# Mutating a minibinder against a RiboL-PSP-HEPN domain protein

Our target is a RiboL-PSP-HEPN domain-containing protein from Hyphomicrobiales.

Target sequence: MYLDVLQTADQYMQLIAESATAKPDQEERNKYVGFVAVTAVTFFEEAVKEIIKEFANKKHPILGNYVAVQYHKLNGRITIKDIKTEHIPKFGDKYKKRFESILSKVEEAKLRAGLGSVMSSYGNIVTWRHSFVHGGSVPSNATYEESVKCYQLGKDVLHCLNDSLRR

Starting binder sequence: MTEQDIQVLIALVRYFLRGYDPGSPSQRETARAYIAALREGLGETDSPETARAVRDAIRRLEAR

Every structure and change in binding we discuss is a computer prediction, not an experimental observation.

## 1. L12->P and Y34->F

We begin with the binder's L12, on helix 1 against the target's Y12, I16 and F35, and its Y34, on helix 2 against the target's F35 and V38.

Replacing them with proline and phenylalanine is expected to hurt badly. No reliable binding pose emerges. Proline disrupts helices, making it the likelier culprit, but the pair is not tested separately.

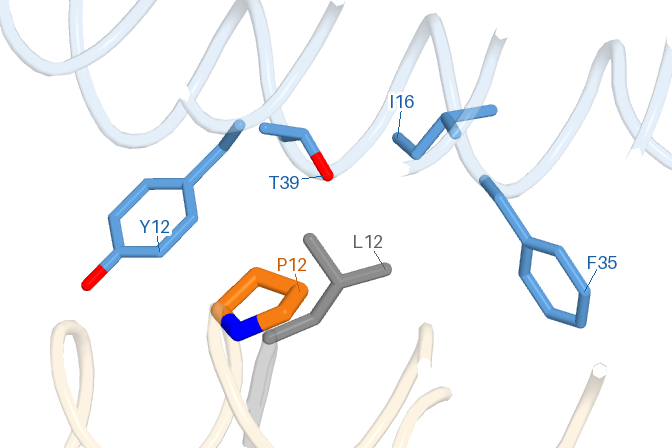
L12->P beside the target's Y12, I16, F35 and T39, with the old side chain gray, the new one orange and target residues blue, as in all close-ups. Throughout, dashed lines are the polar contacts of just the one model drawn; the discussion ignores those that don't recur across predictions.

## 2. Q4->H and Y15->R

Both positions lie on binder helix 1. Q4 rests against the target's S19, while Y15 touches the target's T8, Y12 and F43 and hydrogen-bonds to E46.

This variant is expected to help greatly, and it becomes the parent, the design we mutate next. The pose shifts, and H4 meets the target's L15, hydrogen-bonding to its backbone. R15 keeps the F43 contact and forms a salt bridge with E46. Arginine plausibly suits this spot by offering a greasy stem to the ring and a positive tip to the acid, though H4 may share the credit.

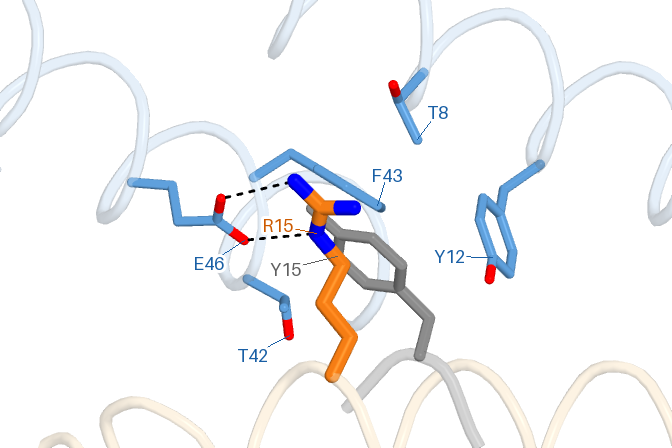
Y15->R with the target's T8, Y12, T42, F43 and E46.

## 3. Q27->L

On binder helix 2, Q27 hydrogen-bonds to the target's E45. We swap it for a nonpolar leucine.

The prediction is essentially unchanged, so we keep the parent. L27 only grazes the target's E45 and R129, and helix 1 trades some contacts as the pose shifts. Apparently the hydrogen bond is dispensable.

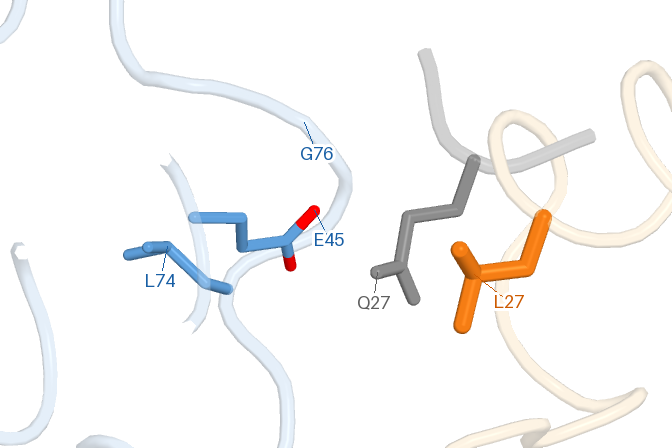
Q27->L with the target's E45, L74 and G76.

## 4. E29->I and E40->Q

Next come two acids on binder helix 2. E29 forms a salt bridge with the target's R129 and hydrogen-bonds to H130, while E40 lies against the target's H134.

Removing both charges is expected to hurt severely. The binder can no longer be placed with confidence. Isoleucine cannot pair with R129, which offers a likely reason, although E40->Q could contribute.

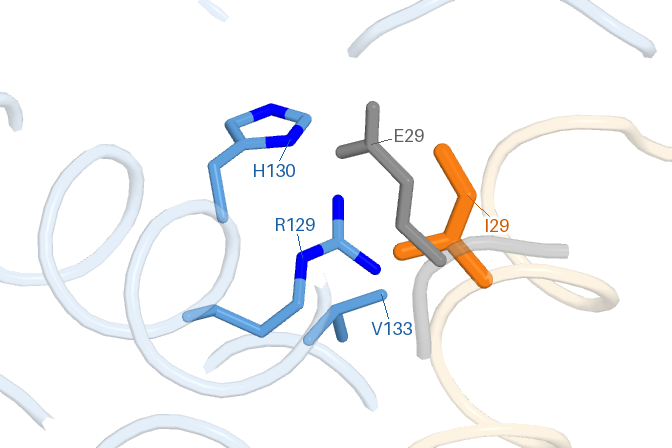
E29->I with the target's R129, H130 and V133.

## 5. T30->W and A33->L

Here we enlarge two residues on binder helix 2: T30, which hydrogen-bonds to the target's R129, and A33, which touches the target's F132.

The added bulk is expected to hurt a great deal, leaving no trustworthy pose. These side chains may be too large for a closely fitting helix face, and tryptophan also gives up threonine's hydroxyl.

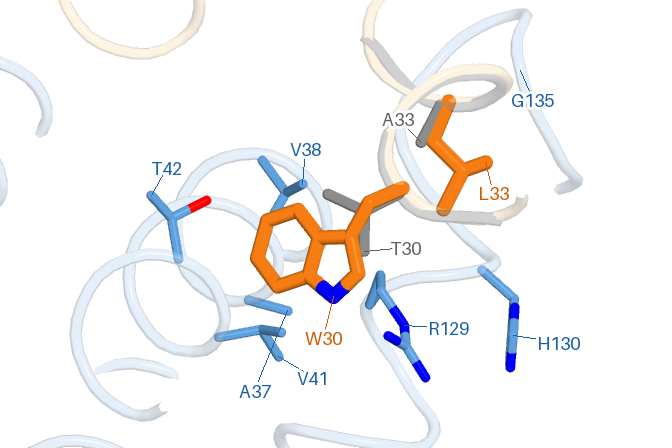
T30->W and A33->L laid onto the parent's pose, with the target's A37, V38, V41, T42, R129, H130 and G135.

## 6. F16->Y and A37->E

The binder's F16, on helix 1, contacts the target's T42. Its A37, on helix 2, contacts the target's F132.

Together, these mutations are expected to hurt considerably. Y16 now meets the target's N75, and E37 stays against F132. The binder's S24, S26 and Q27 lose hydrogen bonds, though E29 gains one. A charge beside an aromatic ring may be costly, or the new hydroxyl may disturb the region around N75.

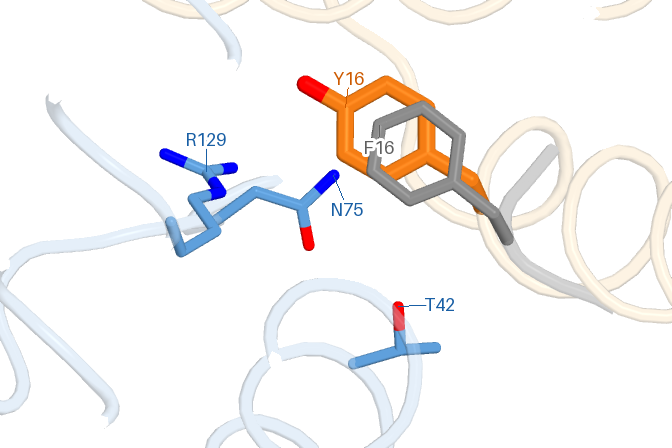
F16->Y with the target's T42, N75 and R129.

## 7. L12->V and R15->Q

Back on binder helix 1, L12 nestles among the target's Y12, F35, T39 and F43. R15 touches F43 and pairs with the target's E46.

Shortening both is expected to hurt sharply. The model finds no convincing complex. Valine probably underfills the hydrophobic patch, and glutamine cannot make the salt bridge, so either could be responsible.

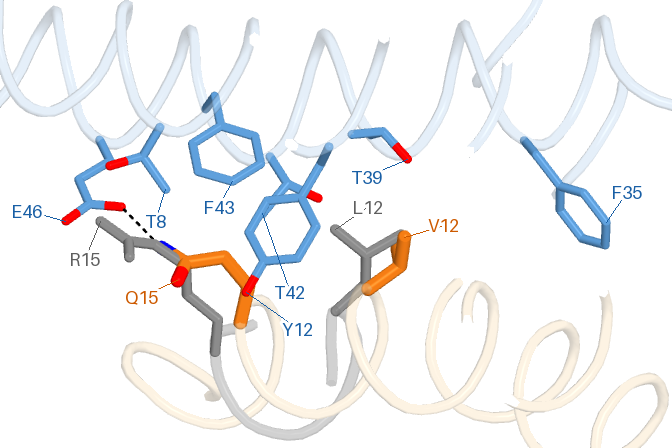
L12->V and R15->Q with the target's T8, Y12, F35, T39, T42, F43 and E46.

## 8. P25->E and A33->V

P25, at the start of binder helix 2, has no lasting contact with the target. Further along, A33 touches the target's F132.

This pair is expected to help, and we carry both mutations forward. In a shifted pose, E25 makes a backbone hydrogen bond with the target's N75, and V33 reaches V133 as well as F132. The binder's H4 switches to the target's E18, and D5 regains a salt bridge with K23. Valine may fill the available space without crowding it, but we cannot separate its effect from that of E25.

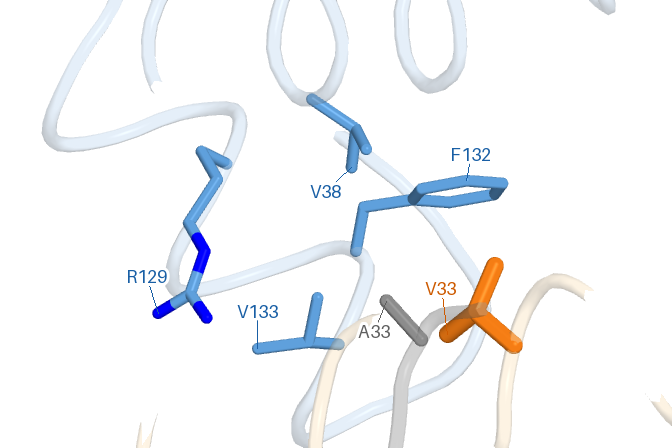
A33->V with the target's V38, R129, F132 and V133.

## 9. S26->F

Now take S26 on binder helix 2. It lies against the target's N75, makes backbone hydrogen bonds with N75 and R129, and adds a side-chain bond to R129.

Phenylalanine here is expected to help, giving us a new parent. The ring spreads across the target's V41, N75, G76 and R129, and the backbone bond to R129 survives. The binder's E25 loses its bond to N75. As this mutation stands alone, we can credit it directly: covering more surface seems to outweigh the lost hydrogen bonds.

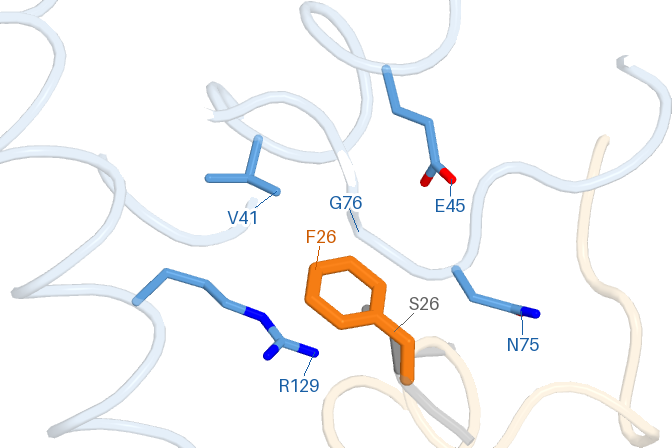
S26->F with the target's V41, E45, N75, G76 and R129.

## 10. F26->Q and V33->T

We make two spots on binder helix 2 polar. F26 covers the target's V41, N75, G76 and R129, and V33 sits against the target's F132 and V133.

The swap is expected to hurt heavily, and the pose becomes uncertain. Threonine has roughly valine's shape but brings a hydroxyl to a greasy surface, while glutamine lacks the flat ring. Both changes probably weaken hydrophobic contact.

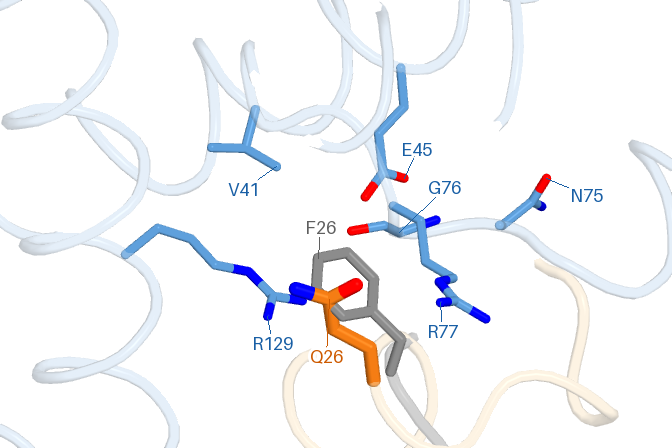
F26->Q with the target's V41, E45, N75, G76, R77 and R129.

## 11. D5->P and R15->Y

On binder helix 1, D5 hydrogen-bonds to the target's S19 and pairs with K23. R15 lies against the target's Y12 and F43 and pairs with E46.

These mutations are expected to hurt. P5 merely brushes the target's S19 and Y32. Y15 keeps both aromatic contacts but offers E46 only a neutral hydrogen bond. The lost charge pairing is a plausible cause, and proline may also strain the helix.

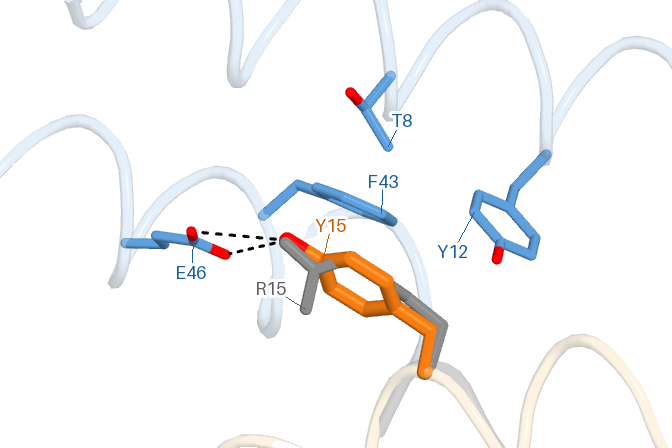
R15->Y with the target's T8, Y12, F43 and E46.

## 12. D5->N

This time we change only the binder's D5, the partner of the target's S19 and K23, to its neutral amide.

Small as it is, the mutation is expected to hurt greatly. No dependable pose remains. That suggests the charge matters, but variant 11 also removes it and suffers less, so the contacts do not explain the size of the loss.

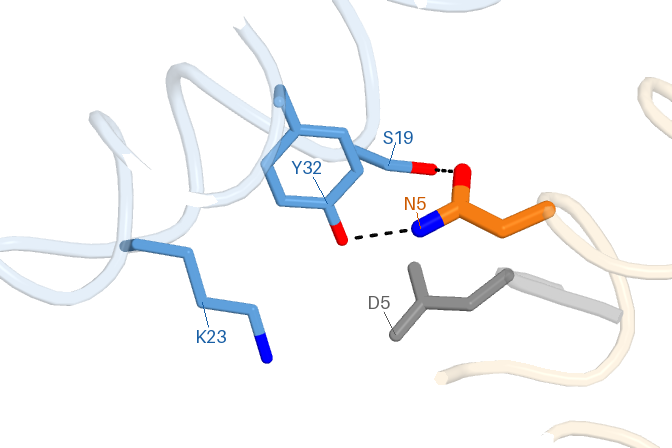
D5->N with the target's S19, K23 and Y32.

## 13. V8->F and L12->F

These positions sit a turn apart on binder helix 1. V8 touches the target's L15, and L12 touches the target's Y12 and I16.

Two phenylalanines are expected to hurt badly, with the model unable to settle on a complex. The surface is hydrophobic, but it probably lacks room for both rings.

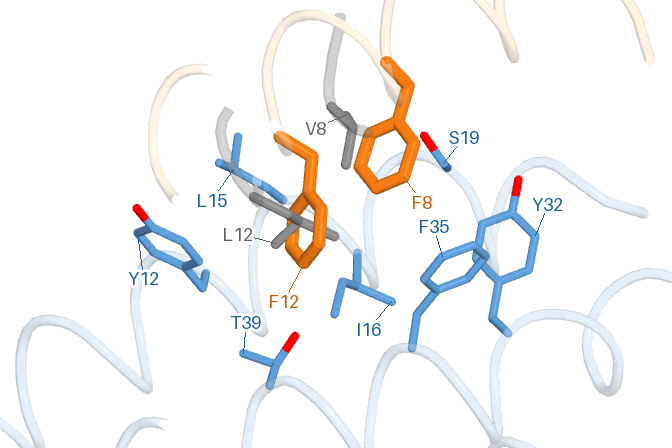
V8->F and L12->F with the target's Y12, L15, I16, S19, Y32, F35 and T39.

## 14. V8->I and F16->V

Again we mutate the binder's V8, beside the target's L15, now along with its F16, which only skims the target's T42.

The combination is expected to hurt substantially. I8 adds a contact with the target's I16, but the binder's L12 loses it, D5 loses its salt bridge, and V16 makes no consistent contact. Perhaps isoleucine nudges helix 1 out of place, or F16 supports the binder's own fold. An added contact does not guarantee a gain.

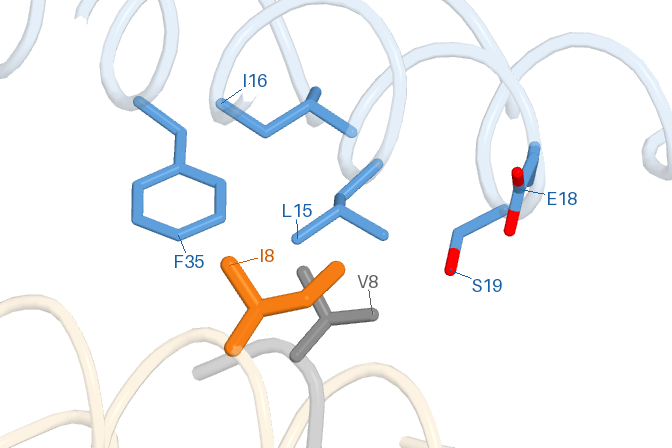
V8->I with the target's L15, I16, E18, S19 and F35.

## 15. Y34->I

Y34, on binder helix 2, leans against the target's F35 and V38. Here it changes alone.

Isoleucine is expected to hurt severely. It has no stable contact with the target, and the binder's A37 also lets go of F35. Farther away, D5 loses the target's K23 and turns to Y32. A short, branched side chain apparently cannot span the gap that tyrosine fills.

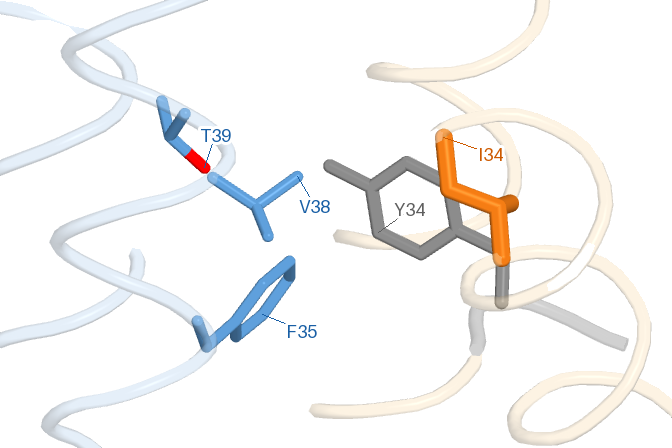
Y34->I with the target's F35, V38 and T39.

## 16. R15->G and F26->E

The binder's R15 contacts the target's Y12, F43 and E46, while its F26 lies over the target's V41, N75, G76 and R129.

This variant is expected to hurt. G15 hardly reaches the aromatic rings, although the binder's R18 takes over the salt bridge to E46. E26 pairs with the target's R129, but the binder's E29 loses that same pairing, and the V41 and G76 contacts disappear. The salt bridges thus change hands while packing is lost, which probably explains the decline.

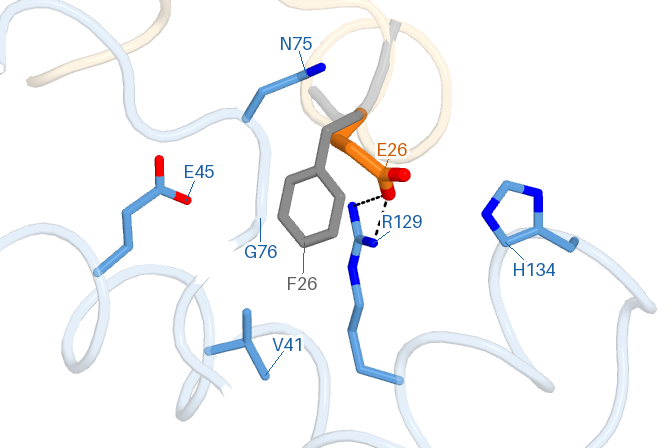
F26->E with the target's V41, E45, N75, G76, R129 and H134.

## 17. F26->E and Q27->R

We again remove the binder's F26 from the target's surface around V41 and R129, this time also changing Q27, which lightly contacts the target's E45.

The pair is expected to hurt a great deal. No credible pose is found, despite the opposite charges on offer. Losing the ring likely contributes, and arginine may add crowding or repulsion near the target's R129.

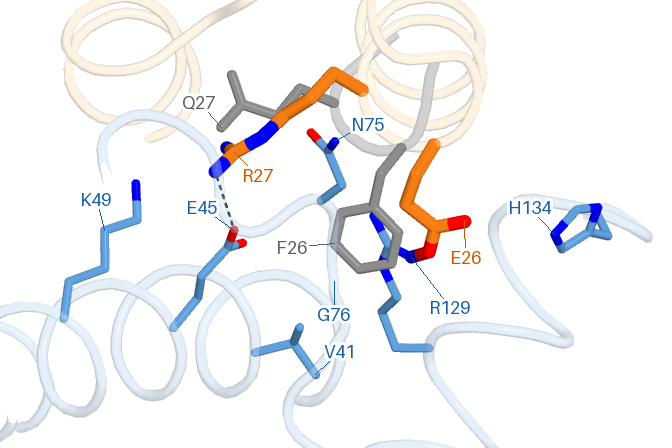
F26->E and Q27->R with the target's V41, E45, K49, N75, G76, R129 and H134.

## What this target wants

The best design is variant 9, which carries Q4->H, Y15->R, P25->E, S26->F and A33->V. Its interface is modelled with confidence, and it is predicted to bind far better than the starting design.

Final binder sequence: MTEHDIQVLIALVRRFLRGYDPGSEFQRETARVYIAALREGLGETDSPETARAVRDAIRRLEAR

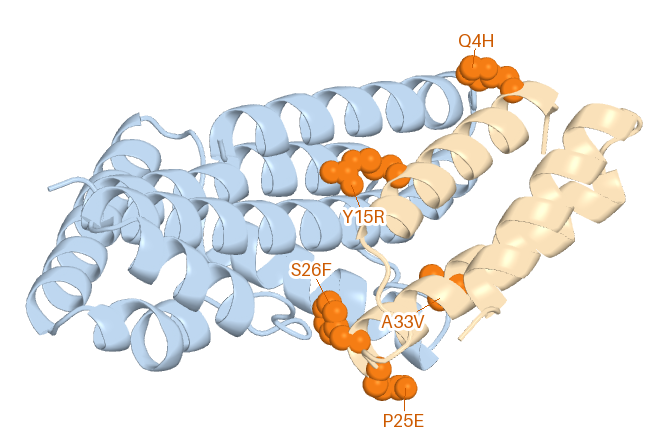
The final complex, with the target pale blue, the binder pale orange and side chains that differ from the start shown as orange spheres.

On binder helix 1, the predictions favor modest aliphatic residues, V8 and L12, against the target's Y12, L15 and I16. Polar partners flank them: H4 for the target's E18, D5 for S19 and K23, and R15 for E46 and the neighboring rings.

On binder helix 2, they favor an aromatic ring at 26 over the target's V41, N75, G76 and R129, and another at 34 reaching F35 and V38. The binder's E29 and T30 supply an acid and a small hydroxyl for the target's R129. Compact, nonpolar V33 and A37 fit against the target's F132, V133 and F35, while binder position 27 tolerates leucine.

The predictions argue against proline in helix 1, neutralizing the charged partners, resizing the central side chains carelessly, and replacing hydrophobic contacts with polar ones. Much of this rests on paired mutations. The most direct evidence is for the binder's D5, F26 and Y34, each tested by a single change.